Substitutions in a minibinder against a Uma2 family endonuclease

The binder covered an exposed strand near the target's N terminus and the largely hydrophobic surface beside it, formed by a helix, the loop after that helix and a second strand. The target was a Uma2 family endonuclease from Cyanophyceae, possibly a single domain of it, and the binder was 66 residues long. All structures here were computed rather than measured, so every effect on binding is a prediction.

Target sequence: MAKKPAPTEKRIVLPGVSWQQFETLLDELGQNRTARLTYDRGKLEMMTPLEEHERCSRLIESLMLVVADEMEVQVNSIGSVLLKRADLGCVAQPDSSYYLTEKIRLPNRAELDLNQTPPPDIALEVAITKSSFNKFAIYAALGLPEVWQYWTTIGDNVLKGNLLIYQLQNGQYVECLTSPTFPFLPAKRVLEFLDQSDKIGLAQALTVFRSWIQEQRSLNT

Starting binder sequence: MSSSETEYDLSDLTSEESREEFLEEFFPDDEERREKLLEAVKKIKPDNLKEFSWKLFRLILRVLNQ

Backbone model:
Amino acid sequence: MAKKPAPTEKRIVLPGVSWQQFETLLDELGQNRTARLTYDRGKLEMMTPLEEHERCSRLIESLMLVVADEMEVQVNSIGSVLLKRADLGCVAQPDSSYYLTEKIRLPNRAELDLNQTPPPDIALEVAITKSSFNKFAIYAALGLPEVWQYWTTIGDNVLKGNLLIYQLQNGQYVECLTSPTFPFLPAKRVLEFLDQSDKIGLAQALTVFRSWIQEQRSLNT
Amino acid sequence: MSSSETEYDLSDLTSEESREEFLEEFFPDDEERREKLLEAVKKIKPDNLKEFSWKLFRLILRVLNQ
């Protein structure tokens, strides 16, 4: 009895796609999209996300909501909205993006032109396989100040991945041990939360995490 | 072909055999969808390979967004 390979991210690419062809495609697709799109310099990619993308992004988002609540700041998740710079002809679609300000009105959720709207403060990418795009070049062109990249696998070890946090500095990304937006928060602590959520459940893991935040704030007073 | 791919460049799918291999790898558990796509692909009447690849990309994307 032959075992099938475990499912993974699958990508279809096509070079030589004009920006106009791509814009027409977006108009035809509307708002109900399951595939993720990336476009840069005439190369277009669609990627079919797995359940692992959604699961990981929801868990990390729950952590961010707790951080925001304890810091008494606003966090607005816009989900996997497509981010574009139409003037530069580039697009990326992270698993989730976050705004930390109340003052941005976010009208259409299908896509945002970052020539007209400030970029999200944090973009989260969950990755299982490597894309042929230089995504960091696209993220830099989009002006994303902070990118979280969670590398993982499918199956039982999905929450035992690795988190890399990057800050945009002079057009290039630099890896940081802690979040520039939340300087008390190390990437390792996010990984600890994911492991705990798997072992003791999400609600209890969030309770432990909130207590940890409060302890960090007390030590820094 | 014996190798498994995670990325497929559609501009490389120039023969009916290569398209069948691609669809078996991309939709391994959905014979009905594969047959529908192969039939739809036969109806594509492009002026050149680039137009064919673009129409194929859109067809697959429409299927995925069902």

In the starting model, binder T6, Y8 and L10 made backbone hydrogen bonds with target R11 and V13, pairing strand with strand. The binder's first helix rested F22 and F26 against target I12. Its third helix laid W54, F57 and L61 across the hydrophobic surface and ended near target T34. Each design was built on the best one so far, the incumbent, and compared with it.

Design 1. Were Y8R, D9E, F57V and R62Y adopted, the target would be held far more weakly, by prediction. The complex could not be modelled reliably, so the new contacts were unknown. Binder F57 had lain against target I12, L14, L44 and M46, a space valine would probably underfill, but Y8 and D9 in the pairing strand had changed too. The starting design remained the incumbent.

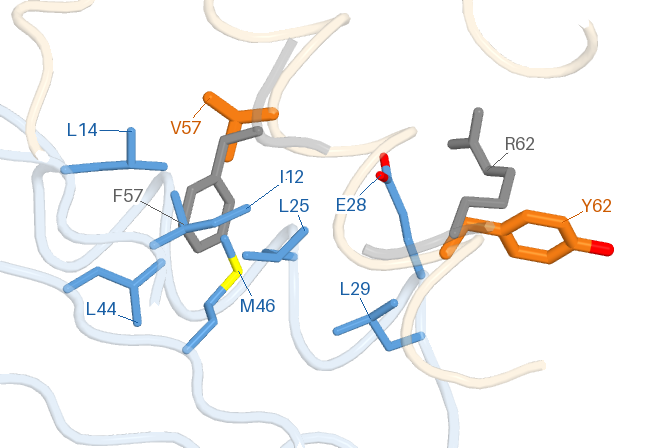
Binder F57V and R62Y with target I12, L14, E28, L44 and M46; in close-ups, old side chains are gray, new ones orange and target residues blue. Each close-up shows one of several predicted models, with close polar atoms joined by dashes; the text follows the consensus of the predictions, so the two can differ.

Design 2. L64V and N65M, applied to the starting binder, yielded a tighter predicted binder. At the end of the third helix, N65 had hydrogen-bonded to target T34 and A35. Methionine instead lay along target L29, N32, R33, T34 and A35, with a backbone hydrogen bond to N32. V64 lost leucine's backbone bond to target T34, kept T48 and added M46. Broader nonpolar contact plausibly outweighed the lost polar bonds, though neither substitution was tested alone. Both were carried forward in the new incumbent.

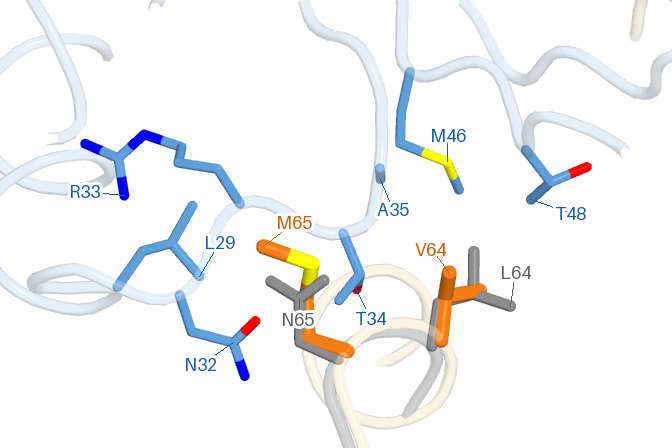
Binder N65M and L64V with target L29, N32, R33, T34, A35, M46 and T48.

Design 3. With T6R, Y8I, E24M and M65F in place, the binder was predicted to bind far less readily. Of methionine's partners, F65 retained only target R33, and neighbouring binder V64 came away from target M46 and T48. A rigid ring may have fitted this loop less well than a flexible chain. Binder R6 and I8 preserved the strand's backbone bonds, and position 24 had no lasting target contact either way. The incumbent stood.

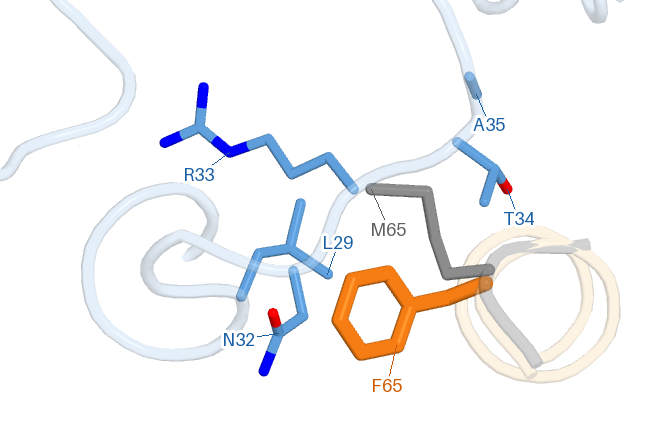
Binder M65F with target L29, N32, R33, T34 and A35.

Design 4. Should Y8F, D9Y, F57I and L61I be adopted, the expected hold on the target would be far weaker. No dependable bound structure emerged. Binder F57 and L61 had together covered the hydrophobic surface from target I12 to L29 and L37. Isoleucine kept their nonpolar character, but its branch near the backbone may have altered the helix's fit; the two strand substitutions could equally have contributed. None was kept.

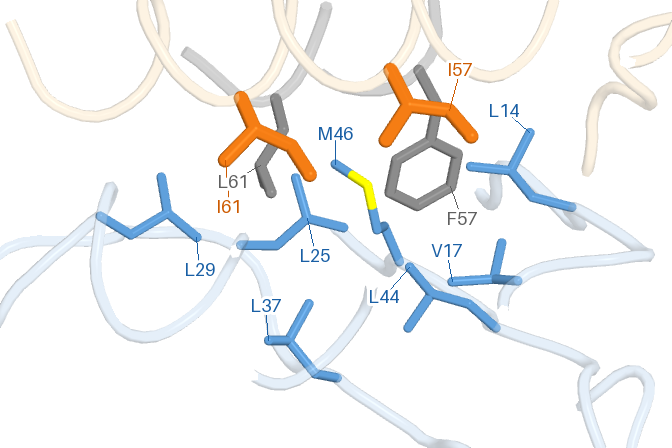
Binder F57I and L61I with target L14, L25, L29, L37, L44 and M46.

Design 5. Y8L and E24A, applied to the incumbent, gave a much looser predicted binder. Binder L8 still made the backbone bonds to target R11 and V13, and A24, like the glutamate before it, stayed clear of the target. The losses came elsewhere: binder D9 and F57 left target V13, and binder S53 left target L14. Tyrosine may have helped position the strand against the binder's own helices, although E24A could not be excluded. Both were dropped.

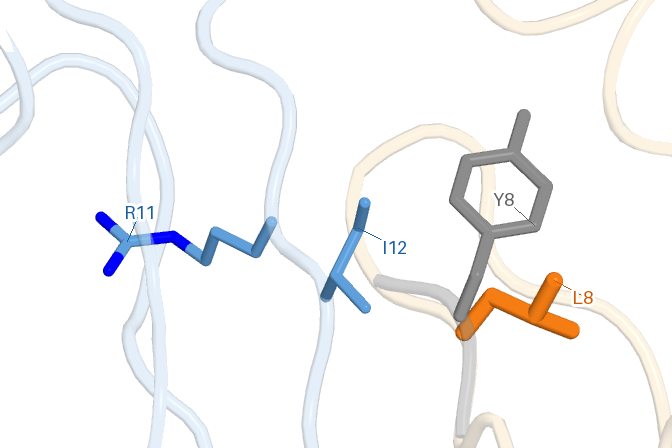
Binder Y8L with target R11 and I12.

Design 6. Carrying S2D and I60L, the binder was predicted to bind less readily. Position 2 made no sustained target contact before or after, and L60 met target I12 as isoleucine had. The only loss was between binder F57 and target V13, so the contacts explained little. The incumbent was retained.

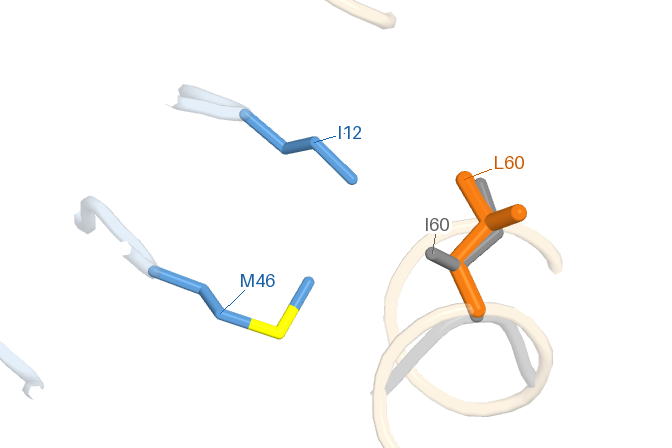
Binder I60L with target I12 and M46.

Design 7. Were E7M, F26R, F57M and R58K adopted, the computed hold would be far weaker. The binder could not be placed with confidence. Binder E7 had hydrogen-bonded to target S132, which methionine's side chain would do poorly, though the swap removed a like charge near target E45. Binder F26 and F57 both lost their rings beside target I12, while lysine kept the charge with which binder R58 had paired with target E28. The cause could not be singled out, and the set was discarded.

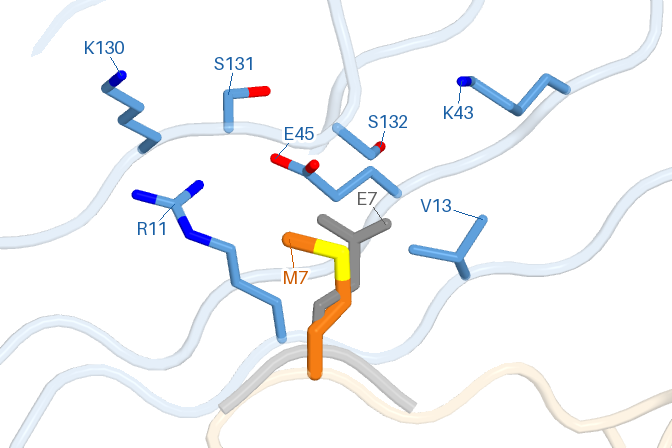
Binder E7M with target R11, V13, E45 and S132.

Design 8. L10M, E24K, F57Y and L61Q together yielded a far looser predicted binder. Again there was no trustworthy model of the complex. Binder L10 had leaned on target I12, and F57 and L61 had faced target leucines and M46. A hydroxyl and an amide would probably have been costly to bury there without hydrogen-bonding partners. The incumbent stayed.

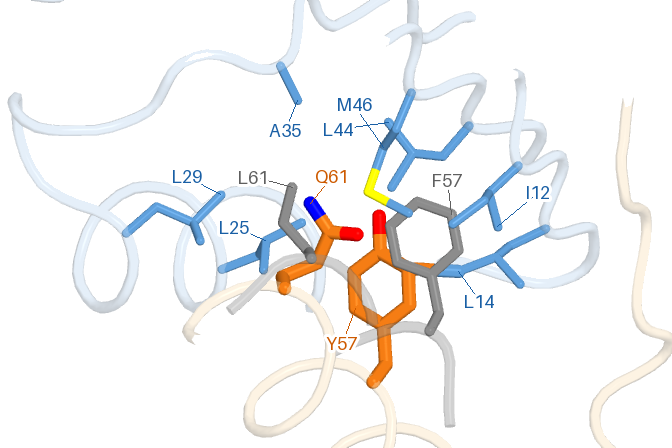
Binder F57Y and L61Q with target I12, L14, L25, L29, L44 and M46.

Design 9. With Y8W, L10K, R62K and M65W introduced, the binder was expected to bind far less readily. Its position on the target was left uncertain. Lysine put a charge where binder L10 had met target I12, and tryptophan added bulk both in the strand and where binder M65 had followed the target loop. Any of these could have disturbed the fit, as could the shortening of binder R62, which formed a salt bridge with target E28 in the incumbent. Nothing was carried forward.

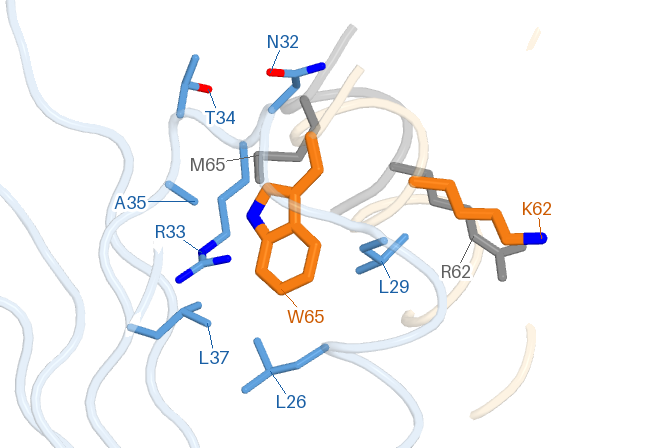
Binder M65W and R62K with target L29, N32, R33, T34 and A35.

Design 10. Should F26Q and I60V be adopted, the target would be held far more weakly, according to the prediction. No credible bound arrangement was found. Binder F26 had rested against target K10, I12 and T48, and binder I60 also touched I12. Both substitutions took nonpolar surface away from that target residue, and the polar glutamine seemed the more disruptive. The pair was set aside.

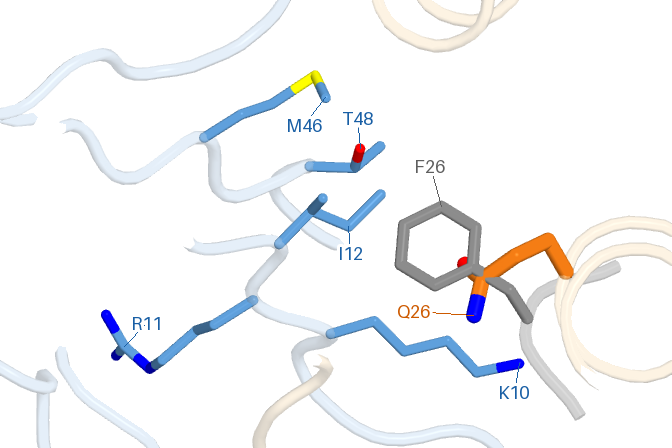
Binder F26Q with target K10, I12, M46 and T48.

Design 11. F26I and R62Q, applied to the incumbent, produced a looser predicted binder. Binder I26 still touched target K10 and I12 but lost T48 and the backbone bond to K10. Neutral Q62 gave up the salt bridge to target E28, and binder I60 shifted from target I12 to M46. Either the ring's reach or the charge pair may have mattered. The incumbent was unchanged.

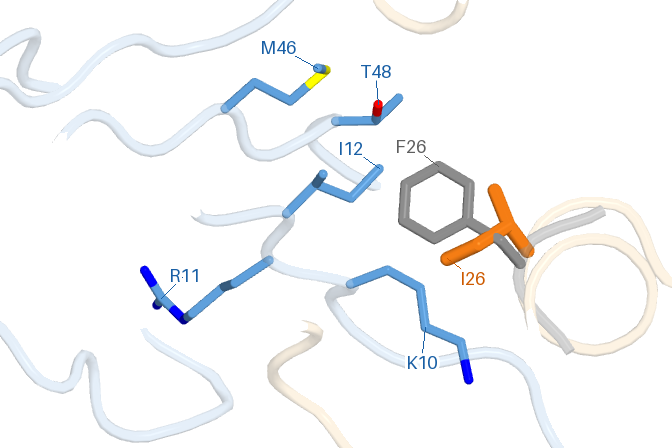
Binder F26I with target K10, I12, M46 and T48.

Design 12. Bearing Y8V, D9F, W54Y and M65Y, the binder was predicted to bind far less readily. Binder W54 had spanned target L14, V17, Q21, L25 and L44; the smaller tyrosine kept only L14 and Q21, hydrogen-bonding to the latter's backbone. Binder Y65 bonded to the backbone of target A35 but lost T34, while V8 and F9 kept their predecessors' contacts. The new polar bonds apparently did not compensate for the reduced hydrophobic coverage. All four were dropped.

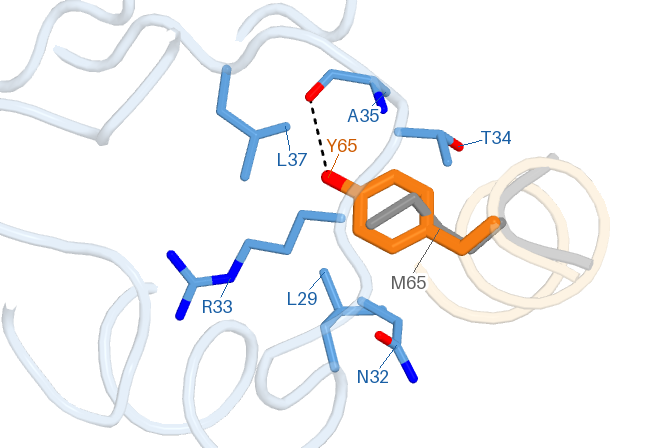
Binder M65Y with target L29, N32, R33, T34 and A35.

Design 13. Were D9Y and P28L adopted, the modelled hold would be weaker. Binder Y9 lay on target V13 as aspartate had, gaining no partner from its size, and binder L28 lost proline's marginal contact with target K10. Binder E7, F57 and V64 came away from target R11, V13 and M46, respectively. Replacing a loop proline may have loosened the binder's shape, but this was not isolated. The incumbent stood.

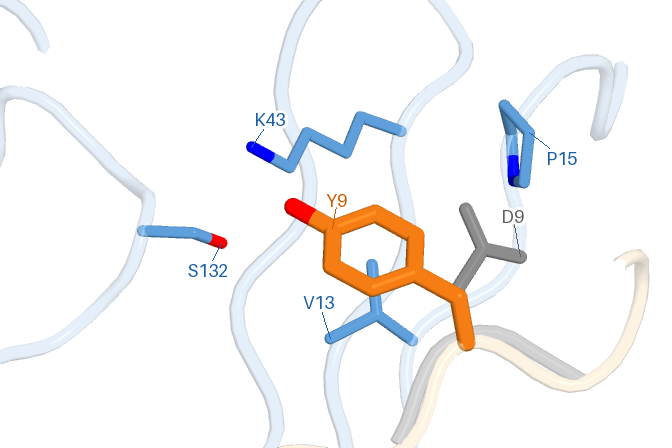
Binder D9Y with target V13, P15, K43 and S132.

Design 14. S2Y, E5N, I60V and L61A, applied together, yielded a tighter predicted binder. Binder L61 had pressed against target L25, L29, L37 and M46; alanine only grazed that patch. Its neighbours gained contacts, binder F57 with target L25 and binder M65 with target M46, although M65 left target N32. Binder V60 kept target I12, and positions 2 and 5 stayed off the interface. The smaller side chains may have let the helix settle differently, though no single substitution could be credited. I60V had also been in design 10, pointing suspicion there toward F26Q. All four entered the new incumbent.

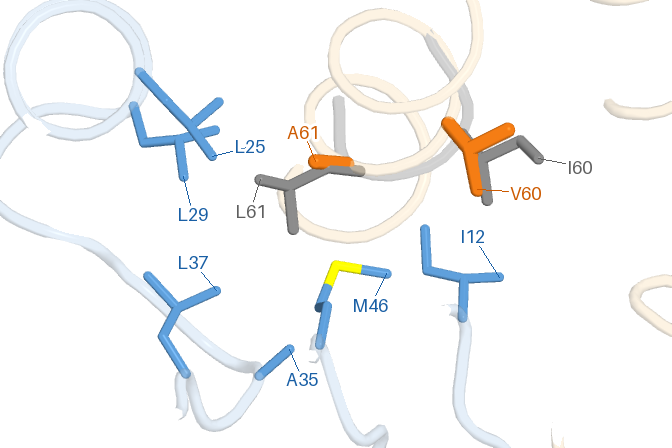
Binder L61A and I60V with target I12, L25, L29, L37 and M46.

Design 15. With T6G and K45R in place, the binder was predicted to bind about as readily as before. Binder G6 lost threonine's contact with target T8 and its hydrogen bond to target E9, but kept the backbone bond to R11. Binder position 45 had no persistent target contact in either form. The backbone at position 6 thus seemed to matter more than its side chain. Neither substitution was kept.

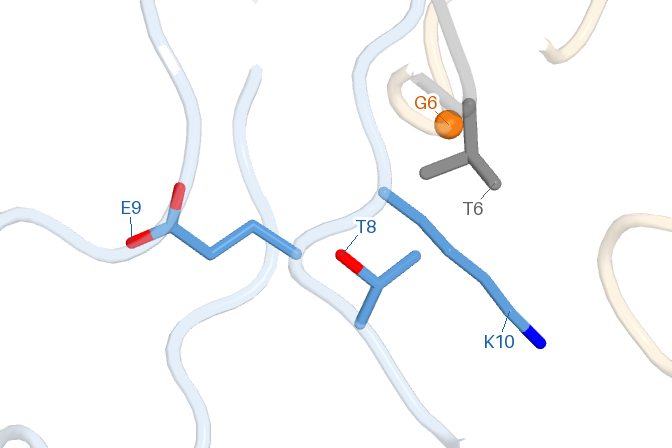
Binder T6G with target T8, E9 and K10.

Design 16. Should S4D, Y8N, F26Y and S53P be adopted, the predicted hold would be far weaker. Binder N8 still bonded to target R11 and V13, but the strand frayed beside it: binder T6 lost its backbone bond to R11, and binder E7 left R11 and V13. Binder Y26 traded nonpolar contact with target T48 for a hydrogen bond, and D4 remained peripheral. Binder P53 still touched target L14, though proline may have strained the third helix. The incumbent was retained.

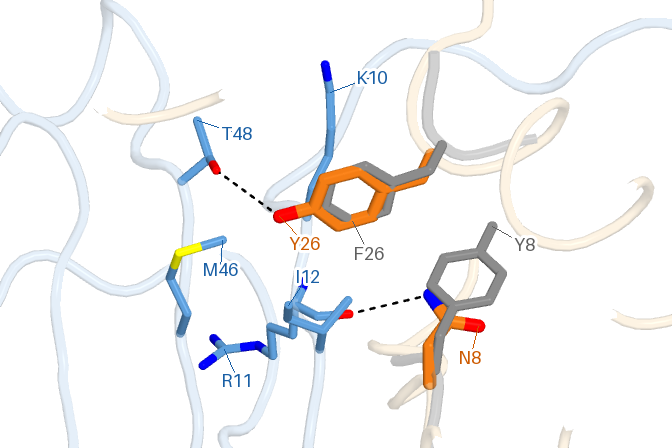
Binder F26Y and Y8N with target K10, R11, I12, M46 and T48.

The best binder overall was design 14, which carried S2Y, E5N, I60V, L61A, L64V and N65M and was predicted, with a confidently modelled interface, to bind far better than the start.

Final binder sequence: MYSSNTEYDLSDLTSEESREEFLEEFFPDDEERREKLLEAVKKIKPDNLKEFSWKLFRLVARVVMQ

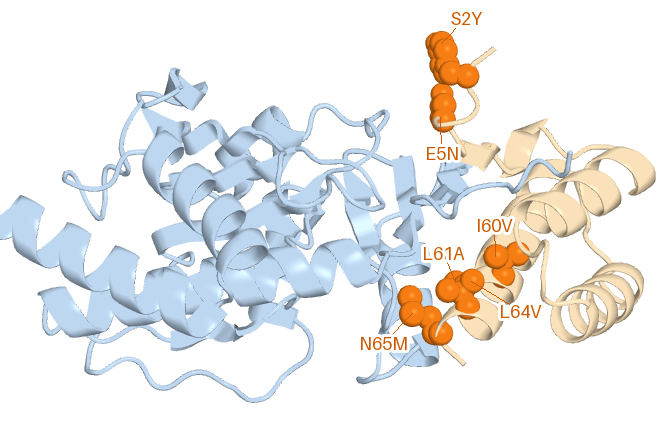
The whole final complex, with the target pale blue, the binder pale orange and side chains that differ from the start as orange spheres.

For this target, the predictions favored a binder strand paired with target R11 and V13 through the backbones of binder positions 6, 8 and 10, with tyrosine retained at 8. They favored large aromatic side chains on the hydrophobic surface: binder F26 beside target K10, I12 and T48, W54 over target L14 and L25, and F57 between target I12, L44 and M46. Further along the helix, they favored smaller nonpolar residues (binder V60, A61 and V64) and a flexible M65 reaching target L29, A35 and M46. Binder R58 and R62 supplied positive charge opposite target E28.

The predictions argued against replacing binder Y8, F26, W54 or F57, putting polar or charged groups on the hydrophobic surface, or placing an aromatic ring at binder position 65. Every design changed several residues at once, so these preferences remained inferences from combinations.